User: The target is a bacterial DUF5615 domain-containing protein, and the binder is a nanobody, numbered sequentially along its chain.

Target: MAGPLLIDENLSPRLASAMAGFFPSSIHIRDAGLKGAADLEIWSFAQQRGFTIVTKDDDFRGLSLLRGAPPKVLWLVVGNTSTQTISRILLTRRDVIVSFIKEPNTSLLTLR

Starting binder: EVQLVESGGGLVQAGGSLRLSCVASGINISNHFLAWYRQPPGNERDWVATIYEEMIYYADSVKGRFTVSRDNAKNTLYLQMNSLEPEDTATYYCWDLKYDIWGQGTLVTVSS

Folding the sequences together gives this model.
């Protein structure tokens, strides 16, 4: 079973709903009570709760490179793309994402 | 007005079948990310199935028993439910990711 995703503010809350059946217990940071929170606060929350952060934000990529997992970071390099298209990317790459989440000693996965 | 309206729910004995319909109005759903969810009495809403383009996914609990399909000419999403079990008792909802709209739900009751 794949671990839960924490969907960053720059992605739609609808993405959490769209992914709920594939990554159980996934939530958007708004629903975690973290709207407007500093990046390090979100980082600590994800670490403590076992989330993988899903983001388009370079700052979480930077934190991942500096600190390593946990938490793991799934970095989407997709530009200004619809939530439906992002959902398709995540669904078609689901097995890669699951393997990444489970793999010890990996910290960052980039998807295009 | 943009609407999703579910129908086809009812009382059925265990082992029976039902076909649910979700008719869309005010939008064309032919290329949308669409999903069925269900909410058992007193419980949270659970994902059942997703259809988007050629991709179709099912929750493990319904795989092999439920089939999702779409009739573009009727602007309608279907859920064929076979081999129904009492644990399938729930209000069933359709959801359109693009517009983030839910139908009103249709109640399915499966008796022992």
């Amino acid at each position: 079973m794949a671990g839960p995703l924490l969907i960053d503010e720059n992605l739609s809350p609808r993405l959490a709903s769209a992914m709920a059946g594939f990554f159980p217990s996934s939530i958007h940071i708004r629903d975690a009570g973290l709207k407007g929170a500093a990046d390090l606060e979100i980082w600590s929350f994800a670490q403590q709760r076992g989330f993988t952060i899903v983001t388009k934000d370079d700052d979480f990529r930077g934190l991942s490179l500096l600190r390593g997992a946990p938490p793991k970071v799934l970095w989407l390099v997709v530009g200004n793309t619809s939530t439906q298209t992002i959902s398709r990317i995540l669904l078609t790459r689901r097995d890669v994402i699951v393997s990444f989440i489970k793999e010890p000693n990996t910290s960052l996965l980039t998807l295009r | 007005e943009v609407q999703l309206v579910e129908s086809g729910g009812g009382l059925v004995q265990a082992g029976g079948s039902l076909r649910l319909s979700c008719v869309a109005s005010g939008i064309n759903i032919s290329n949308h990310f669409l999903a069925w969810y269900r909410q058992p009495p007193g419980n949270e809403r659970d994902w059942v199935a997703t259809i988007y383009e050629e991709m179709i996914y099912y929750a493990d609990s319904v795989k092999g028993r439920f089939t999702v399909s779409r009739d573009n000419a009727k602007n309608t999403l279907y859920l064929q439910m076979n081999s129904l079990e009492p644990e399938d008792t729930a209000t069933y909802y359709c959801w359109d990711l693009k517009y983030d709209i839910w139908g009103q739900g249709t109640l399915v009751t499966v008796s022992s």

How does the binder sit?

Model: Every structure and binding outcome here is a computed prediction, not a measurement. The nanobody lies against target helices. Its CDR1 residue F33 rests on target A18, Q84, S87 and L91, with a backbone hydrogen bond to Q84. In CDR2, Y52 meets target Q84 and R88, M55 meets R88, and Y57 covers F22 and L91. CDR3 residues W95, L97, K98 and D100 spread across target R14, S17, A18, T83 and Q84. From the framework, W47 touches target G21 and F22, while Y37 hydrogen-bonds to the S17 backbone.

User: Does the swap M55W hurt or help binding?

Model: It is predicted to hurt. Tryptophan lies against target R88, as methionine does, and gains no new partner. Its bulky, rigid ring may fit less comfortably there.

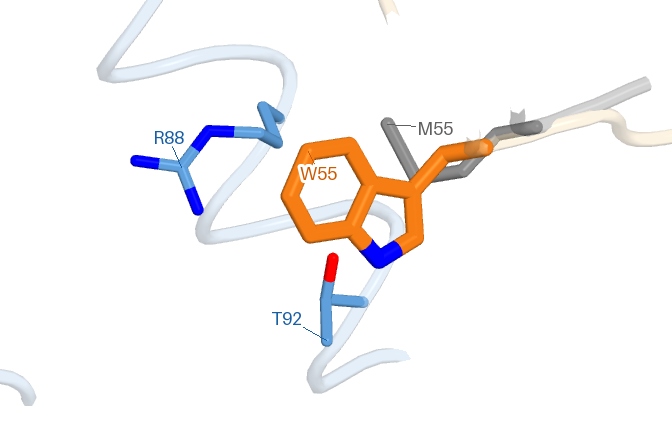
M55W beside target R88 and T92, with the old side chain gray, the new one orange and target residues blue. Dashes in these pictures mark polar contacts in a single prediction; the text counts only contacts that most of the models share.

User: True or false: the M55L candidate and the starting design bind about equally.

Model: False; the candidate is predicted to bind better. Leucine keeps the contact with target R88 and adds T92, while binder E54 gains a salt bridge to R88. A compact hydrophobic side chain may settle the loop against the arginine. This becomes the parent sequence, the best so far, against which new swaps are judged.

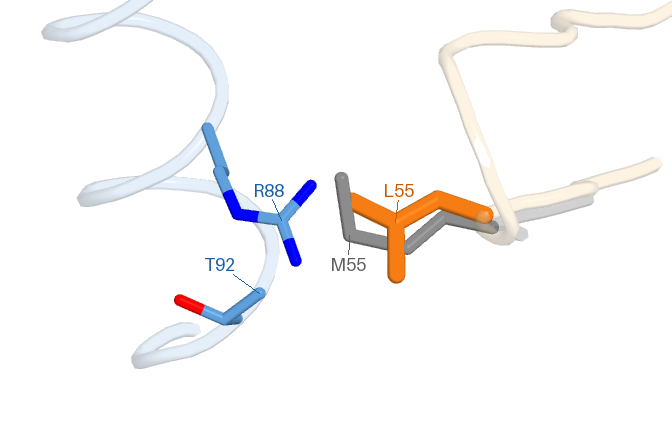
M55L with target R88 and T92.

User: In what direction, if any, would L97V/Y99L move binding?

Model: Sharply downward in the prediction, with no reliable bound arrangement. In the parent sequence, L97 touches target T83 and Q84 and makes a backbone hydrogen bond to R14, which Y99 only grazes. Valine may be too short, but either swap could be responsible.

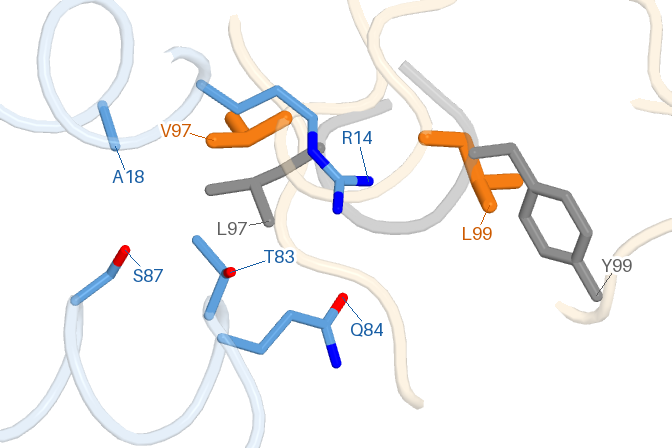
L97V/Y99L laid onto the parent's pose, near target R14, A18, T83, Q84 and S87.

User: Tell me whether Y52L affects binding.

Model: It seems to: predicted binding improves. Leucine touches target Q84 and R88 just as tyrosine does, and binder N31 gains a backbone hydrogen bond to Q84. The smaller side chain may let the neighboring loop approach more closely. Y52L joins M55L in the parent sequence.

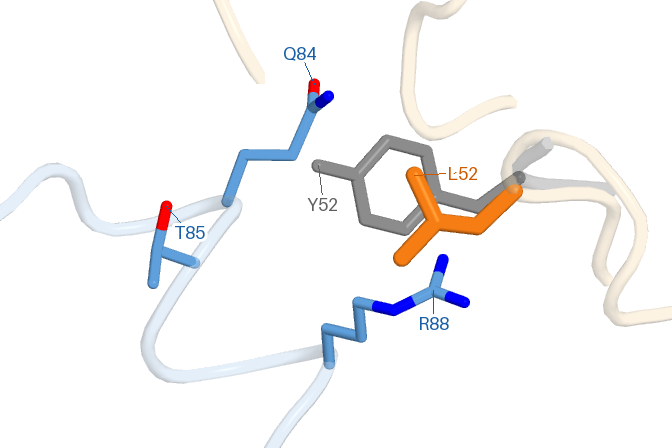
Y52L with target Q84, T85 and R88.

User: Does the binder do better with K98E?

Model: No, predicted binding is about the same. Both residues hold target R14 through a backbone hydrogen bond, which plausibly explains why reversing the side chain's charge matters so little. The parent sequence keeps K98.

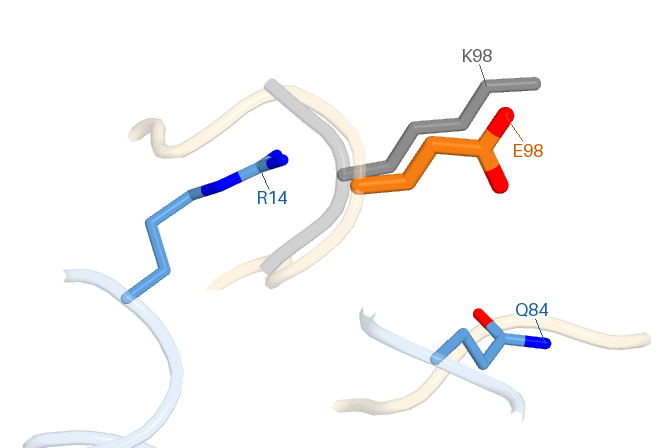
K98E with target R14 and Q84.

User: Does L55E help or hurt?

Model: It hurts badly, according to the prediction. Glutamate might look like a natural partner for target R88, yet it makes no lasting contact. Leucine's packing on R88 and T92 disappears, along with binder E54's salt bridge. This spot seems to prefer a nonpolar group.

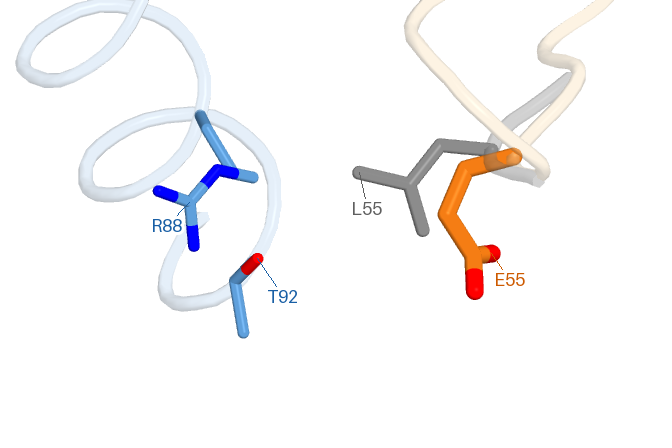
L55E with target R88 and T92.

User: My claim is that L55I binds about as well as the parent sequence. True or false?

Model: False; it is predicted to bind far worse. Isoleucine also loses hold of target R88 and T92, and binder E54's salt bridge goes too. It is as hydrophobic as leucine but branches nearer the backbone, so shape appears to matter as well.

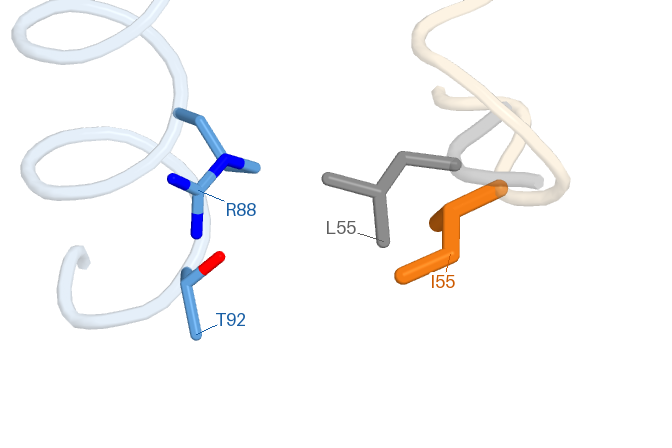
L55I with target R88 and T92.

User: Which way, if any, would F33I/L52R shift binding?

Model: Steeply down in the model, which finds no dependable placement. The pair removes the binder's ring from target A18, Q84, S87 and L91, and puts a positive charge where L52 meets Q84 and the positive R88. Both could be costly, and their effects can't be separated.

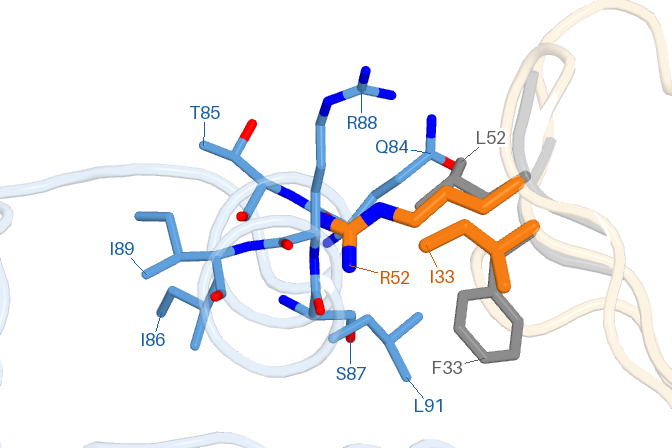
F33I/L52R laid onto the parent's pose, near target Q84, S87, R88 and L91.

User: Does H32Q/L55G have any effect?

Model: It appears to: predicted binding weakens greatly, and the docking becomes uncertain. Binder H32 only brushes target Q84, whereas glycine removes the side chain lying on R88 and T92. That makes L55G the likelier cause, though H32Q may contribute.

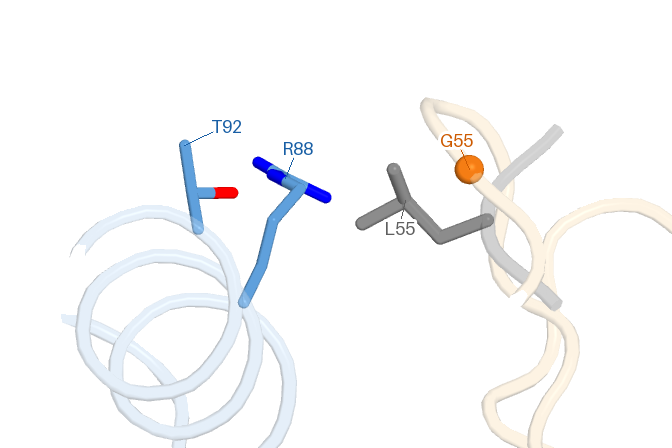
The L55G swap of this pair, with target R88 and T92.

User: Is binding better with F33V/Y57F?

Model: No, it is predicted to be much worse, with no trustworthy pose. Valine offers far less surface than F33 spreads over target A18, Q84, S87 and L91. Y57F removes the hydroxyl from a ring that, in the parent sequence, meets target F22, L91 and R94. This candidate alone cannot apportion the loss.

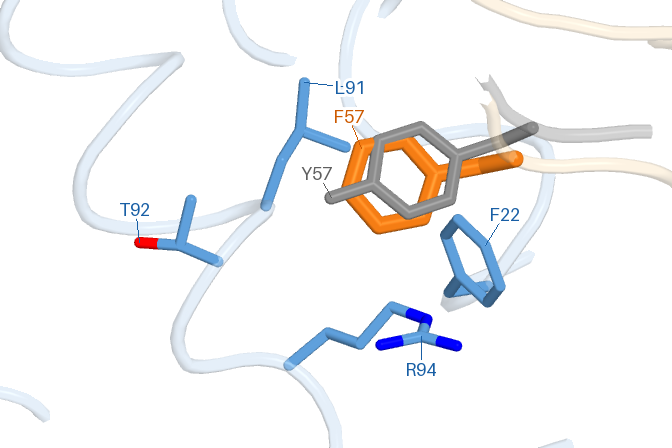
The Y57F swap of this pair, with target F22, L91, T92 and R94.

User: Say whether D100W hurts or helps.

Model: It hurts the computed binding severely. Tryptophan keeps aspartate's contact with target R14 and adds S17, while binder L97 trades target Q84 for A18. The large ring may displace CDR3, and losing a negative charge beside R14 may also cost something. Touching more of the target is no guarantee of improvement.

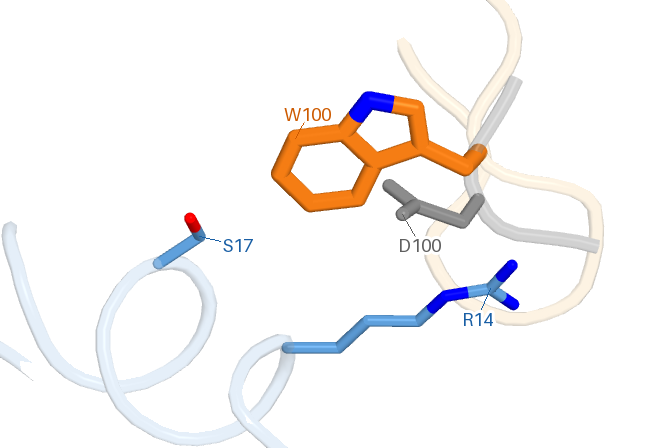
D100W with target R14 and S17.

User: True or false: L52W leaves binding about where it is.

Model: False; binding is expected to be far weaker. Leucine fits against target Q84 and R88, but with tryptophan no convincing complex emerges. Since leucine also outperforms tyrosine here, the space seems too tight to favor large rings.

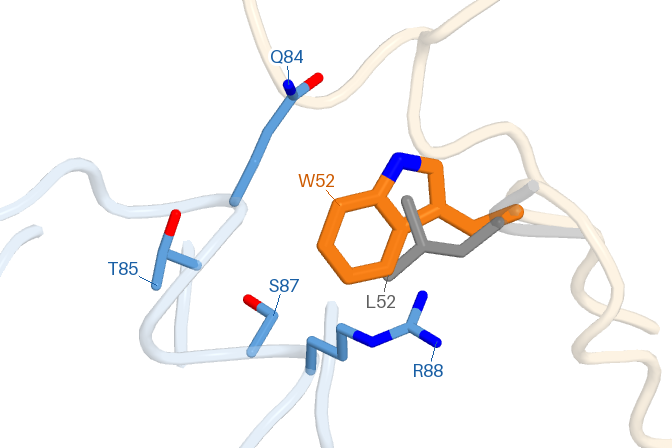
L52W with target Q84, T85, S87 and R88.

User: Where would Y57Q move binding, if anywhere?

Model: A long way down, by prediction. Glutamine still reaches target F22 but lets go of L91 and R94, and binder L55 loses T92. A flexible polar side chain probably cannot replace a broad ring on this largely hydrophobic patch.

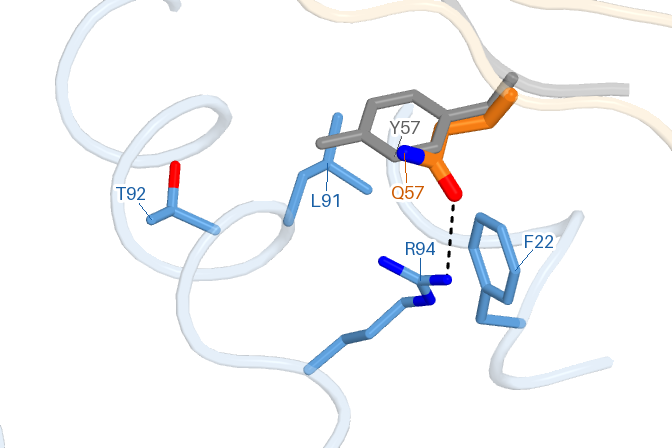
Y57Q with target F22, L91, T92 and R94.

User: Tell me if E53W changes how the binder binds.

Model: It seems to: modelled binding falls sharply. In the parent sequence, E53 forms a salt bridge with target R88. Tryptophan lies against that arginine but cannot pair with its charge, suggesting that the acid is what matters here.

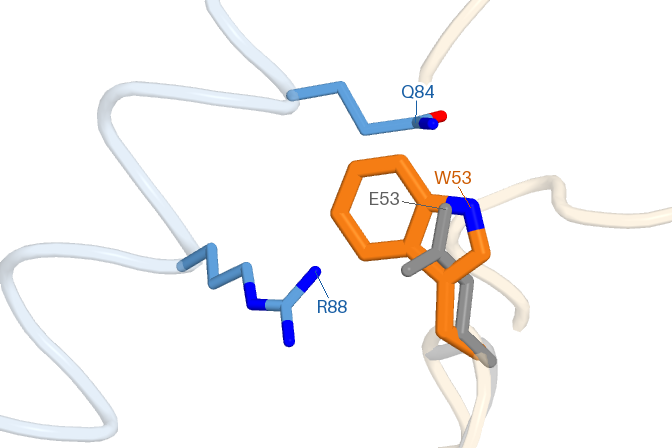
E53W with target Q84 and R88.

User: Does F33Y/L97V bind the target better?

Model: No, far worse in the prediction, and no pose is credible. Tyrosine adds a hydroxyl where F33 nestles among target A18, Q84, S87 and L91, while valine shortens the side chain touching T83 and Q84. L97V also appears in an earlier weakened pair, which raises suspicion without isolating it.

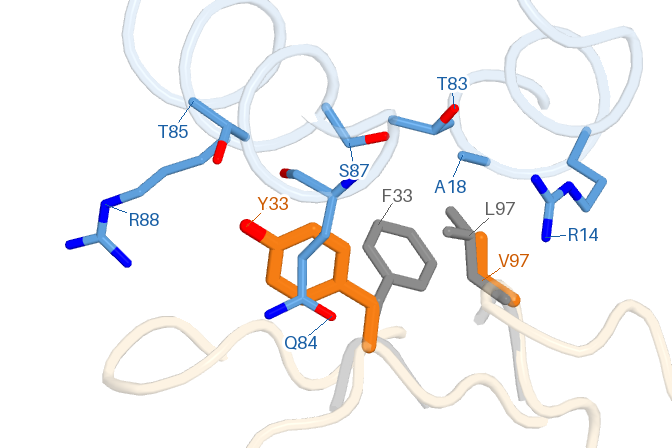
F33Y/L97V laid onto the parent's pose, near target R14, A18, T83, Q84, S87 and R88.

User: Would I56L/Y57F hurt or help?

Model: It is predicted to help. Phenylalanine keeps tyrosine's contacts with target F22, L91 and R94, so the hydroxyl looks dispensable. Binder position 56 stays off the target with either residue. Binder E53 gains a hydrogen bond to target Q84, while L55 loses T92. The loop may sit slightly differently, but neither swap can be credited alone. Both enter the parent sequence, and the result points to F33V as the likelier problem in F33V/Y57F.

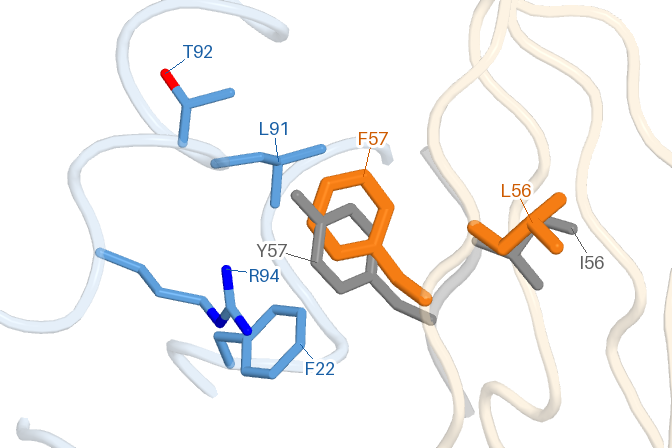
I56L/Y57F with target F22, L91, T92 and R94.

User: Claim: F57M/D100E binds about as well as this parent sequence. True or false?

Model: False; predicted binding is much poorer, with no well-defined placement. Methionine replaces the flat ring on target F22, L91 and R94 with a flexible chain, and glutamate lengthens the acid beside R14. Losing the ring would echo Y57Q, but D100E could share the blame.

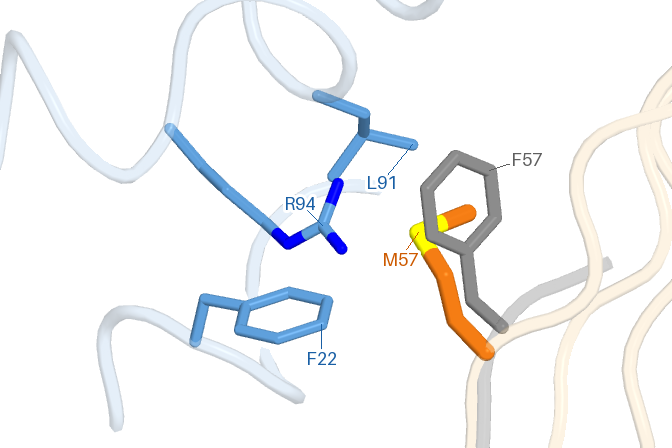
The F57M swap of this pair, with target F22, L91 and R94.

User: In what direction, if any, does E54K take binding?

Model: Strongly downward, as computed. Glutamate's salt bridge to target R88 vanishes, lysine finds no steady partner, and binder E53 loses its hydrogen bond to Q84. Repulsion between lysine and arginine is a reasonable explanation.

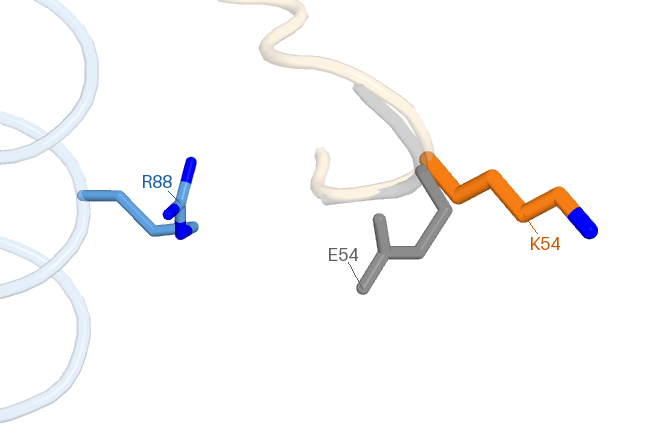
E54K with target R88.

User: Which design comes out best overall?

Model: The one carrying Y52L/M55L/I56L/Y57F, all in CDR2. It is predicted to bind far better than the start, with a confidently modelled interface.

Final binder: EVQLVESGGGLVQAGGSLRLSCVASGINISNHFLAWYRQPPGNERDWVATILEELLFYADSVKGRFTVSRDNAKNTLYLQMNSLEPEDTATYYCWDLKYDIWGQGTLVTVSS

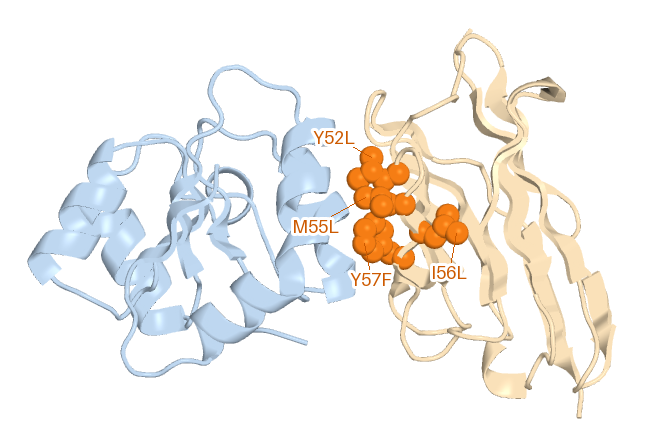
The whole final complex, with the target pale blue, the binder pale orange and side chains that differ from the start as orange spheres.

User: What does this target want from a binder?

Model: The predictions favor surrounding target R88 with both charge and nonpolar packing: glutamates at binder positions 53 and 54 for salt bridges, and leucines at 52 and 55 to lie against it. Position 57 suits an aromatic ring over target F22, L91 and R94, with phenylalanine in the best design alongside L56.

They also favor keeping binder F33 on target A18, Q84, S87 and L91, and L97 on R14, T83 and Q84, although both are only changed in paired swaps. Beside target R14, the small acid D100 is preferred to tryptophan, while position 98 works through its backbone and accepts either charge. Binder N31, Y37, W47 and W95 complete the interface but remain untested.

The swaps to avoid, on these predictions, are tryptophan at 52, 53, 55 or 100, lysine at 54, glutamate or isoleucine at 55, and glutamine at 57. Side chains that match the local shape and charge fare better than added bulk.